# Minibinder variants against BUD32

The target is the EKC/KEOPS complex subunit BUD32 from leotiomyceta.

Target sequence: MLSYLWRIHSTALTALCYFGYLGYRAFSLLSHLFPLFIGYHPPQPEQPDDLEANHPADDATSTSNCDTYTLQLHPQPDLELLEVGSPAQIYKVDDHIVLKSSLLFEPPGNNTSPHAQLHYATNTLFQSNQLQNERTVLQLLQKQPHPHIIEPIDTFHPEGLYLRKYHPLSEHKIPPQRHRIRWYRDFTDALCHIHKLGIVHADVRIDNVLLDEHDHVILSNFRAARPFGELNLAFPINGPSQTSSDKTDMFALGSLIYQMEHGVKPELSVDVHGTLALPNIHTGRPMLDTIIRDAWIGNYSRTAEMLERIEAIGIIGDDSGHGSLTQSLSIRVLGSRIREWRERREDRFGCVLEGVLSEDQLQGLAERHGLDRHAGLRFAEY

Starting binder sequence: FDKELYDELYNEVADAYSAYKKSSDESLEEEAFKVRMAYAKFKKAAGDYAPSVAEIVQLLNAKQ

Folding the sequences together gives this model.
């Protein structure tokens, strides 16, 4: 239900007020991202194909063709949810560790329509593939660490990814421009690092920026990451390249910088000739204005060139180590805490998270619905 | 060679791509996933007769 979710969102929120604390909080937190919040479904129902899938299910009792079966999340006992979002949920393990999991859906009952069964299967496979793609990328990055890339602690457990806890940018005051330019330098350096490894981030935006305890930027959220050369289905609105590349990430970084400097997203449009129309840029620094524009039009041959241009702005000598006296806990200590936390949950509840599917279960689910288990995976498997 | 199945599955790819083009920024990855799923099913059935996904996208964009 509810592809037109905002028309019925007040009704749905009223109906969900029973346990609406979580749903209401997630709805309020993501109000500017409303399609994303509602986006743990249903799909976009503008095609008449939905009628085929809606043939007589009892829970579609009105025989209505607006059968937008709503996926139900597995309830998870005794967990502090730090962030709700598609495709991931972030749970607190302790003050230094988070668990990033996929959305874990309850299977529909056997009496639900074939459309509801396919909806569940498609979304479960999507969630699994997003988590697996991020797992693979983080395992590669763990071998080649970078100070401005999120630090994984343990990426081998089926329930999700155990990551060092960082702070969302939204929890911090906006610093002076000279400090923001250091952020842009450091974020560009992180992108340069992954591009040298053959990785496109593909989701560079403010919402994926974290801060460490020293207010240094941390690149995060690799769920959409992909190798160079994947077809860019959104070309040209998202960049000057027909394939995913460093240019598509640099384009998104230009938009991130624009948004940080102007307080609003850039208005980008495509004219009748397929040419990207770009807004005017007024950051107060002509060099920064040029950097944004050059990122948008694809003037940098590589990310290292963009990094050099940011460094050339002349905000220099602020690399001093006035870091906190607080010491970061070692990966070994954090790994031990994860093991103890997992054991306590297994002892108390019989599992770490409810509803985690094995690879055999995911393969079976794909086969029952004529879906390819591996079609959404982007990195080579052995 | 089953032309009716080929045409049916090709149209499923076209429909998934159309939904992708209409989608919001927040749903782009989910809709792109559906394009890949539809194409994988089409490719499995059509074998060597299947154009690449890039060729299909190019043809669909040229129509509209």
């Amino acid at each position: 239900m509810l592809s037109y979710l905002w028309r019925i969102h007040s009704t749905a929120l009223t109906a969900l007020c029973y346990f609406g604390y979580l749903g209401y909080r997630a709805f309020s937190l993501l109000s500017h991202l409303f399609p994303l919040f509602i986006g743990y479904h249903p799909p976009q129902p503008e095609q008449p194909d939905d009628l085929e899938a809606n043939h007589p299910a009892d829970d579609a009792t009105s025989t209505s063709n607006c059968d937008t079966y709503t996926l139900q999340l597995h309830p998870q006992p005794d967990l502090e949810l730090l962030e709700v979002g598609s495709p991931a949920q972030i749970y607190k393990v302790d003050d230094h560790i988070v668990l990033k999991s996929s959305l874990l859906f309850e299977p529909p009952g056997n009496n639900t329509s074939p459309h509801a069964q396919l909806h569940y299967a498609t979304n479960t496979l999507f969630q699994s593939n997003q988590l697996q793609n991020e797992r693979t990328v983080l395992q590669l990055l763990q071998k080649q660490p970078h100070p401005h890339i999120i630090e994984p602690i343990d990426t081998f457990h089926p329930e999700g990814l155990y990551l060092r806890k960082y702070h969302p940018l939204s929890e911090h005051k906006i610093p002076p421009q000279r400090h923001r330019i250091r952020w842009y330098r450091d974020f560009t350096d992180a992108l340069c690092h992954i591009h040298k490894l053959g990785i496109v981030h593909a989701d560079v935006r403010i919402d994926n920026v974290l801060l460490d305890e020293h207010d240094h930027v941390i690149l995060s959220n690799f769920r959409a990451a992909r190798p160079f050369g994947e077809l860019n289905l959104a070309f040209p609105i998202n960049g000057p390249s027909q394939t995913s590349s460093d240019k598509t990430d640099m384009f998104a970084l230009g938009s991130l910088i624009y948004q940080m400097e102007h307080g609003v997203k850039p208005e980008l449009s495509v004219d009748v000739h397929g040419t990207l129309a770009l807004p005017n840029i007024h950051t107060g620094r002509p060099m920064l204005d040029t950097i944004i524009r050059d990122a948008w039009i694809g003037n940098y041959s590589r990310t290292a060139e963009m990094l050099e241009r940011i460094e050339a702005i002349g905000i220099i000598g602020d690399d001093s180590g006035h870091g906190s006296l607080t010491q970061s806990l070692s990966i070994r200590v954090l790994g031990s805490r994860i093991r103890e936390w997992r054991e306590r949950r297994e002892d108390r509840f019989g599992c770490v998270l409810e509803g985690v599917l094995s690879e055999d279960q995911l393969q079976g689910l794909a086969e029952r619905h004529g879906l390819d288990r591996h079609a959404g995976l982007r990195f080579a498997e052995y | 060679f089953d032309k009716e199945l080929y045409d049916e599955l090709y149209n499923e790819v076209a429909d998934a791509y159309s939904a992708y083009k209409k989608s919001s920024d927040e749903s782009l990855e989910e809709e792109a996933f559906k394009v890949r799923m539809a194409y994988a099913k089409f490719k499995k059935a059509a074998g060597d007769y299947a154009p690449s996904v890039a060729e299909i996208v190019q043809l669909l964009n040229a129509k509209q």

All structures and binding outcomes described here are computed predictions, not measurements.

## Candidate 1: Y20->A, E26->W and E29->V

For binding to the target, the combination of Y20->A, E26->W and E29->V is predicted to be highly detrimental. In the parent, meaning the best design so far, Y20 on helix 1 rests against target L233 and hydrogen-bonds to the backbone of target A234. On binder helix 2, E26 has no stable contact, while E29 packs against target F126 and A224 and forms salt bridges with target R226 and R378.

The candidate cannot be placed reliably on the target. Losing the ring and the salt bridges is a plausible cause, though the swaps' effects cannot be separated. The starting design remains the parent.

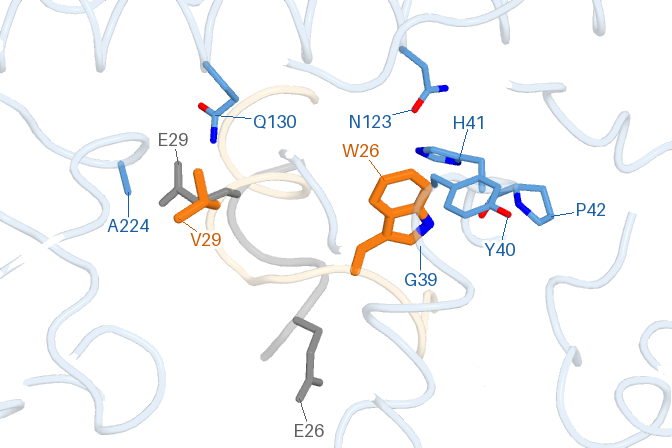
E29->V and E26->W laid onto the parent's pose, with old side chains gray, new ones orange, and target residues, including N123, Q130 and A224, blue. In every panel, a dashed line is a polar contact in that particular model; a bond that most other predictions lack is treated as absent in the text.

## Candidate 2: K34->L

After K34->L, the binder is expected to show roughly the same affinity as the parent. K34 on helix 2 leans on target T122, which the leucine only grazes. The binder shifts, and its E29 and F33 lose their packing against target F126 and N129, respectively. Neither those contacts nor the lysine's charge seems essential, but the swap offers no advantage and is dropped.

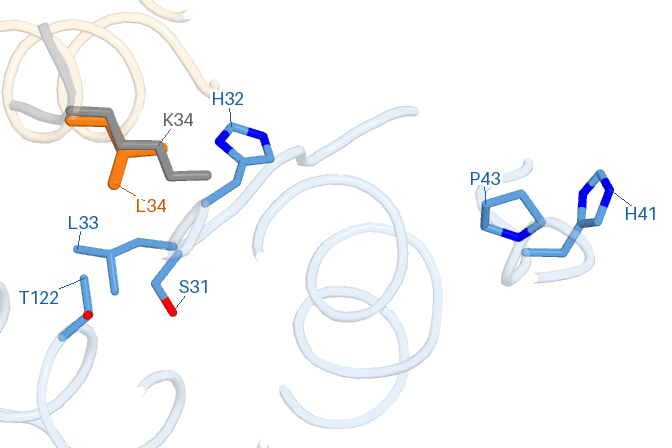
K34->L, with target residues including H41, P43 and T122.

## Candidate 3: S24->Y

Engineered into the parent, S24->Y loosens predicted binding to the target. S24 sits in a binder loop and just brushes target Q44. With tyrosine there, no dependable pose emerges. The loop may accommodate a bulky ring poorly, but the contacts do not explain the loss. Serine stays.

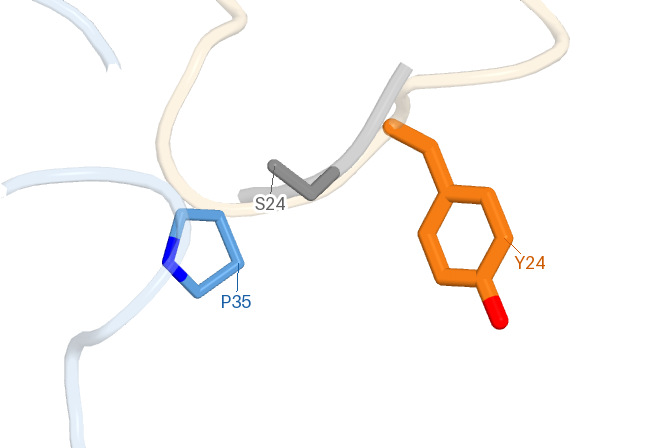
S24->Y laid onto the parent's pose, with target P35.

## Candidate 4: E29->R

Binding is modelled for E29->R, which hurts it severely. The parent's glutamate pairs with target R226 and R378, so this swap puts a positive charge where the target is already positive. The binder no longer has a well-defined position, probably because repulsion replaces attraction. As a lone swap, it points directly to the importance of E29, which is retained.

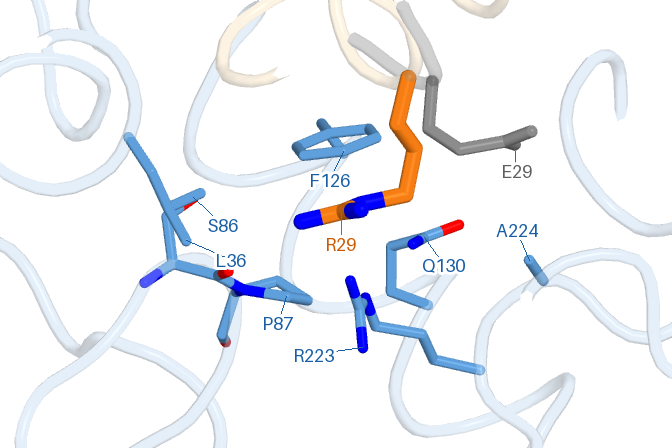
E29->R laid onto the parent's pose, with target residues including F126, R223 and A224.

## Candidate 5: K22->G, F33->D and R36->M

For predicted binding, K22->G, F33->D and R36->M together are strongly detrimental. K22 on helix 1 has no lasting target contact. On helix 2, F33 nestles among target L125, F126, N129 and G376, while R36 forms a salt bridge with target E230 despite lying near the positive target R378.

No reliable complex is predicted. Aspartate would bring charge into a largely nonpolar contact, methionine cannot keep the salt bridge, and glycine tends to destabilize helices. Any of these could contribute, and none is carried forward.

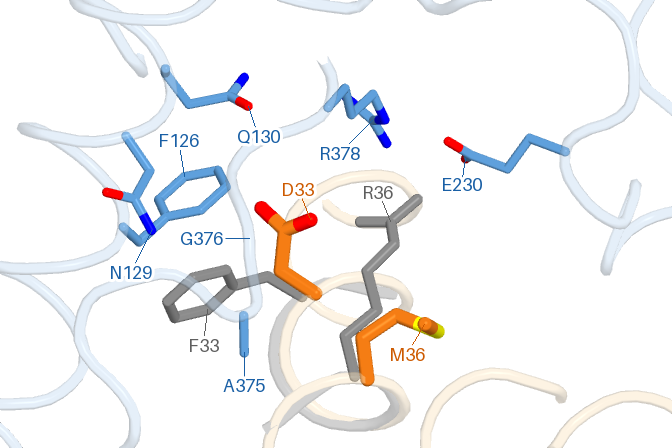
F33->D and R36->M laid onto the parent's pose, with target residues including F126, N129, E230 and R378.

## Candidate 6: N11->D

After N11->D, the binder shows near parity with the parent in computed affinity. The pose shifts, but neither side chain at this helix 1 position holds a contact with the target, which likely explains why the added charge matters little. The parent keeps N11.

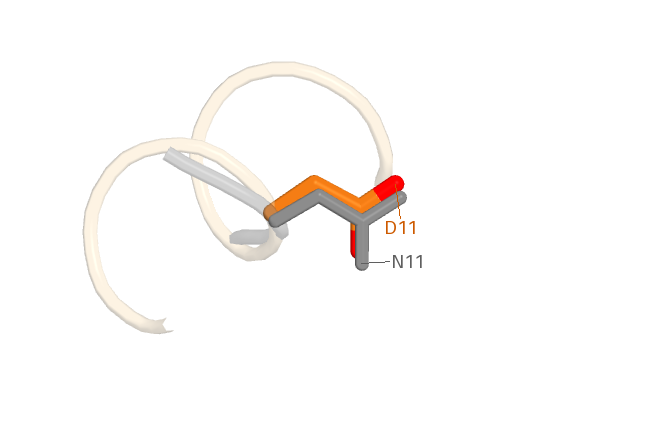
N11->D, with no target residue close enough to be drawn.

## Candidate 7: K34->W

Introduced into the parent, K34->W is predicted to loosen binding. The lysine's contact with target T122 gives way to an uncertain pose. Since leucine is tolerated here, the bulk or shape of tryptophan is a likelier problem than the loss of charge. K34 stays.

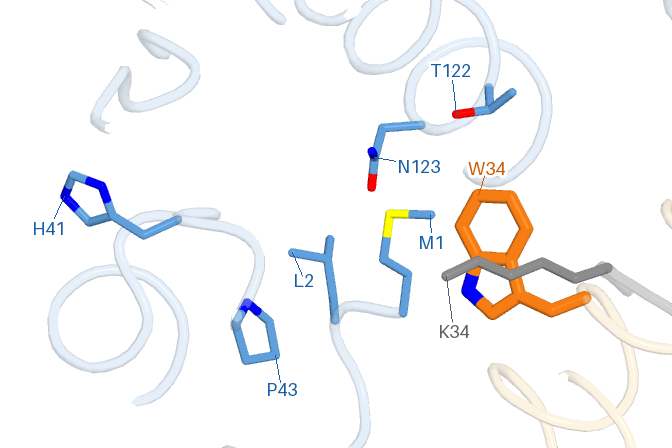
K34->W, with target residues including H41, P43, T122 and N123.

## Candidate 8: K22->T, E29->A and F33->L

Binding is computed for K22->T, E29->A and F33->L, which together hurt it greatly. Binder K22 has no steady contact to lose, but alanine at 29 cannot pair with target R226 and R378, and leucine at 33 offers less surface to target L125 and F126. The candidate finds no convincing pose and is set aside. Keeping position 33 hydrophobic is apparently not enough in this combination.

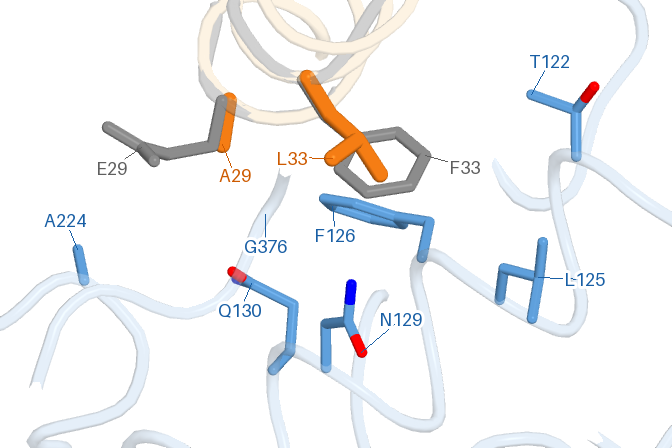
E29->A and F33->L laid onto the parent's pose, with target residues including L125, F126, N129 and A224.

## Candidate 9: E30->N, F33->N and K34->L

For binding to the target, E30->N, F33->N and K34->L are jointly predicted to be very detrimental. In the parent, E30 and F33 on helix 2 both touch target F126, and K34 touches target T122. The candidate's placement is unresolved. Because K34->L alone is about neutral, suspicion falls on the asparagines, particularly the one that replaces an aromatic ring with a small polar group. The parent is unchanged.

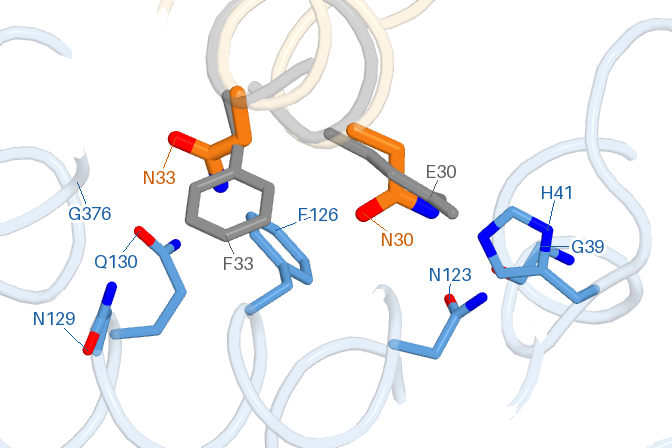
F33->N and E30->N laid onto the parent's pose, with target residues including N123, F126, N129 and G376.

## Candidate 10: Y20->F

After Y20->F, the binder is expected to show a gain in affinity over the parent. The swap removes the tyrosine hydroxyl, and the hydrogen bond to the backbone of target A234 disappears. In a shifted pose, the ring packs against both target L233 and A234.

A hydrogen bond at an interface must repay the cost of taking its polar groups out of water. This nonpolar patch may simply be better served by a plain ring. The F20 design becomes the parent.

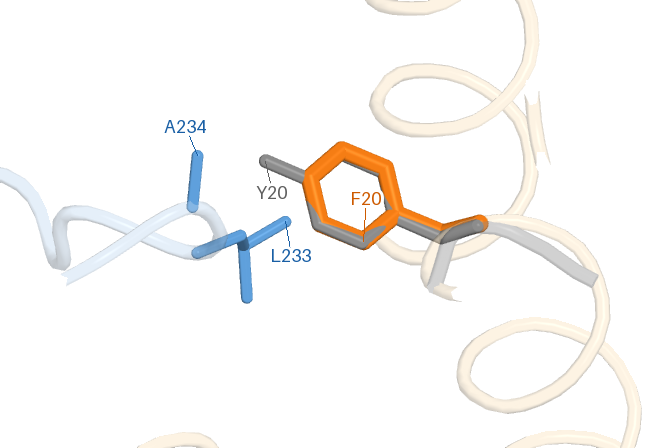
Y20->F, with target L233 and A234.

## Candidate 11: F20->L, A32->L and A40->K

Built into the parent, F20->L, A32->L and A40->K loosen modelled binding. Binder L20 still meets target L233 but no longer packs against target A234. On helix 2, L32 turns a marginal contact with target L233 into packing, and K40 reaches target A375 as well as D372, which the alanine already touches.

The binder adopts a different pose, so the larger side chains may be displacing it, or the lost ring may outweigh the added contacts. All three swaps are dropped.

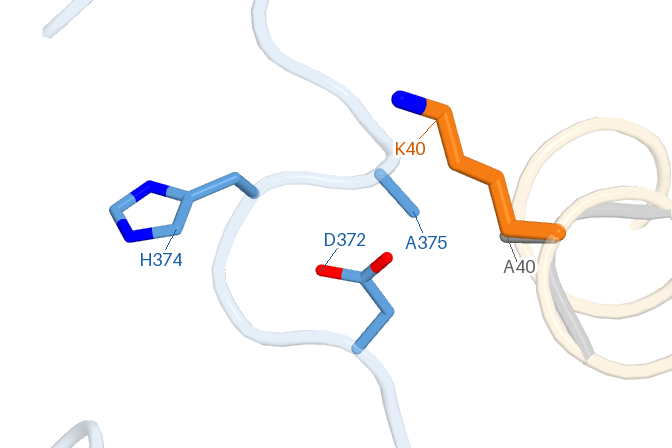
A40->K, with the parent laid onto the new pose beside target D372, H374 and A375.

## Candidate 12: E30->F

Binding is predicted for E30->F, which helps it greatly. The glutamate packs only against target F126. With a shift in pose, phenylalanine covers target T122, N123 and F126, along one face of a helix. The ring probably suits this surface because it offers broad contact, including with another aromatic ring, without burying a charge. F30 joins F20 in the new parent.

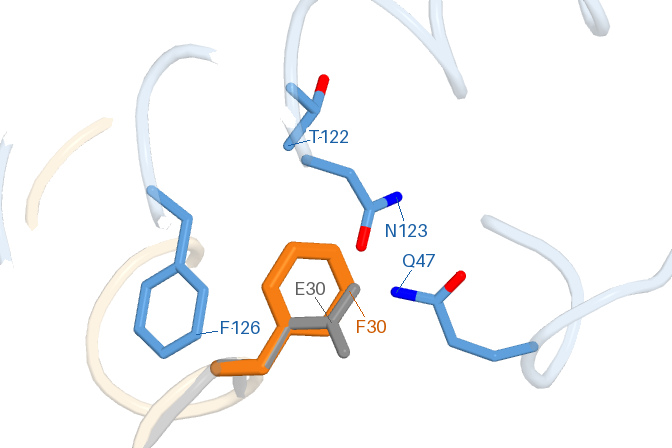
E30->F, with the previous parent laid onto the new pose beside target Q47, T122, N123 and F126.

## Candidate 13: E12->M, F33->Y and P51->I

For computed binding, the set of E12->M, F33->Y and P51->I is detrimental. Binder positions 12, on helix 1, and 51, in a loop, make no stable target contact before or after. The parent's F33 lies against target T122, L125, F126 and G376, whereas tyrosine, in a shifted pose, keeps only F126 and G376.

The added hydroxyl may fit poorly here, although replacing the loop proline could also affect the binder's fold. None of the swaps is kept.

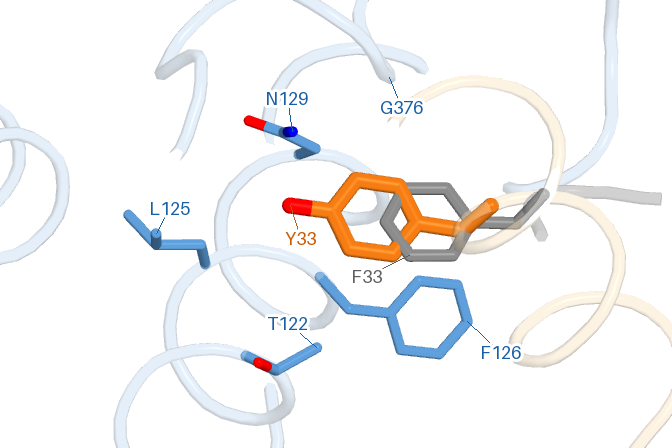
F33->Y, with target T122, L125, F126, N129 and G376.

## Candidate 14: M37->L, A40->S and L59->E

After M37->L, A40->S and L59->E, the binder gains predicted affinity over the parent. On helix 2, L37 preserves the methionine's packing against target L371. S40 stays against target D372 and adds a hydrogen bond to it. Position 59 on helix 3 has no steady contact with either side chain. As the pose shifts, binder R36 also picks up packing against target A375.

A small hydroxyl group is a natural partner for aspartate, making the new bond an appealing explanation, but no candidate isolates it. All three swaps pass into the parent.

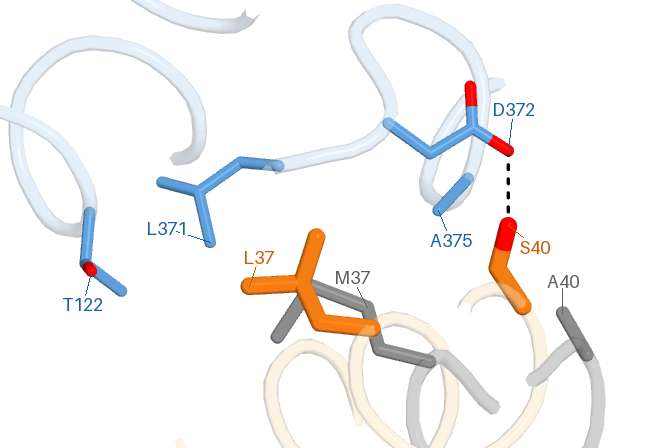
M37->L and A40->S, with target T122, L371, D372 and A375.

## Candidate 15: K41->A

Engineered into the parent, K41->A roughly preserves predicted binding. Neither lysine nor alanine at this helix 2 position consistently touches the target. A shift in pose brings binder L37 against target A375, with no evident benefit, so K41 stays.

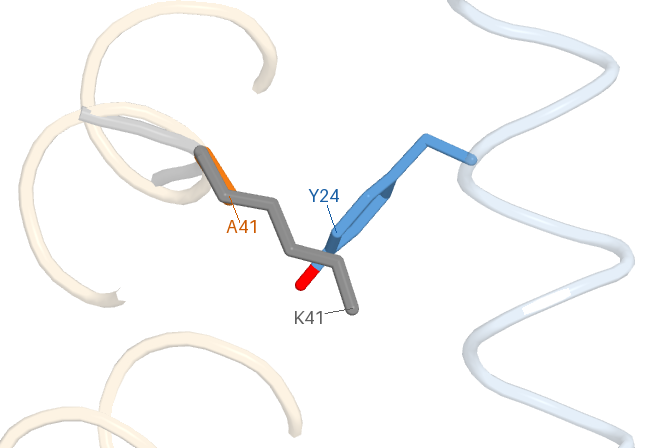
K41->A, with the parent laid onto the new pose and target Y24 drawn.

## The final design and what the target favors

The best design is candidate 14, which carries Y20->F, E30->F, M37->L, A40->S and L59->E. It is predicted to bind far better than the starting design, and its interface is modelled with confidence.

Final binder sequence: FDKELYDELYNEVADAYSAFKKSSDESLEFEAFKVRLAYSKFKKAAGDYAPSVAEIVQELNAKQ

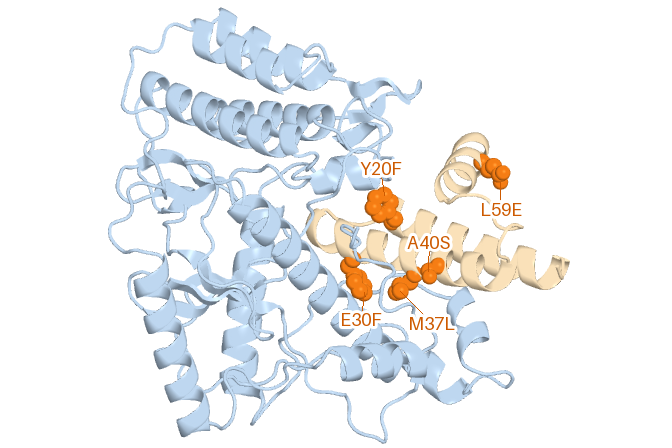
The whole final complex, with the target pale blue, the binder pale orange, and side chains that differ from the start as orange spheres.

The predictions favor an interface built around binder helix 2. Glutamate at 29 pairs with target R226 and R378, while phenylalanines at 30 and 33 cover the target helix around T122 and F126. Binder R36 supplies a salt bridge to target E230, though its contribution is not tested alone. Leucine at 37 against target L371 and serine at 40 against target D372 are favored as part of a group that also includes binder E59.

A second, nonpolar patch favors phenylalanine over tyrosine at binder position 20, against target L233 and A234. Binder Y17 and V35 also meet target L233, and V53, A54 and V57 on binder helix 3 gather around target L231.

The predictions argue against a positive charge at binder position 29, tryptophan at 34 and tyrosine at 24. Every candidate that replaces F33 also fares worse, though always with other swaps present, so that ring is best left in place. Lone swaps at 11 and 41, which lack steady target contacts, make little predicted difference.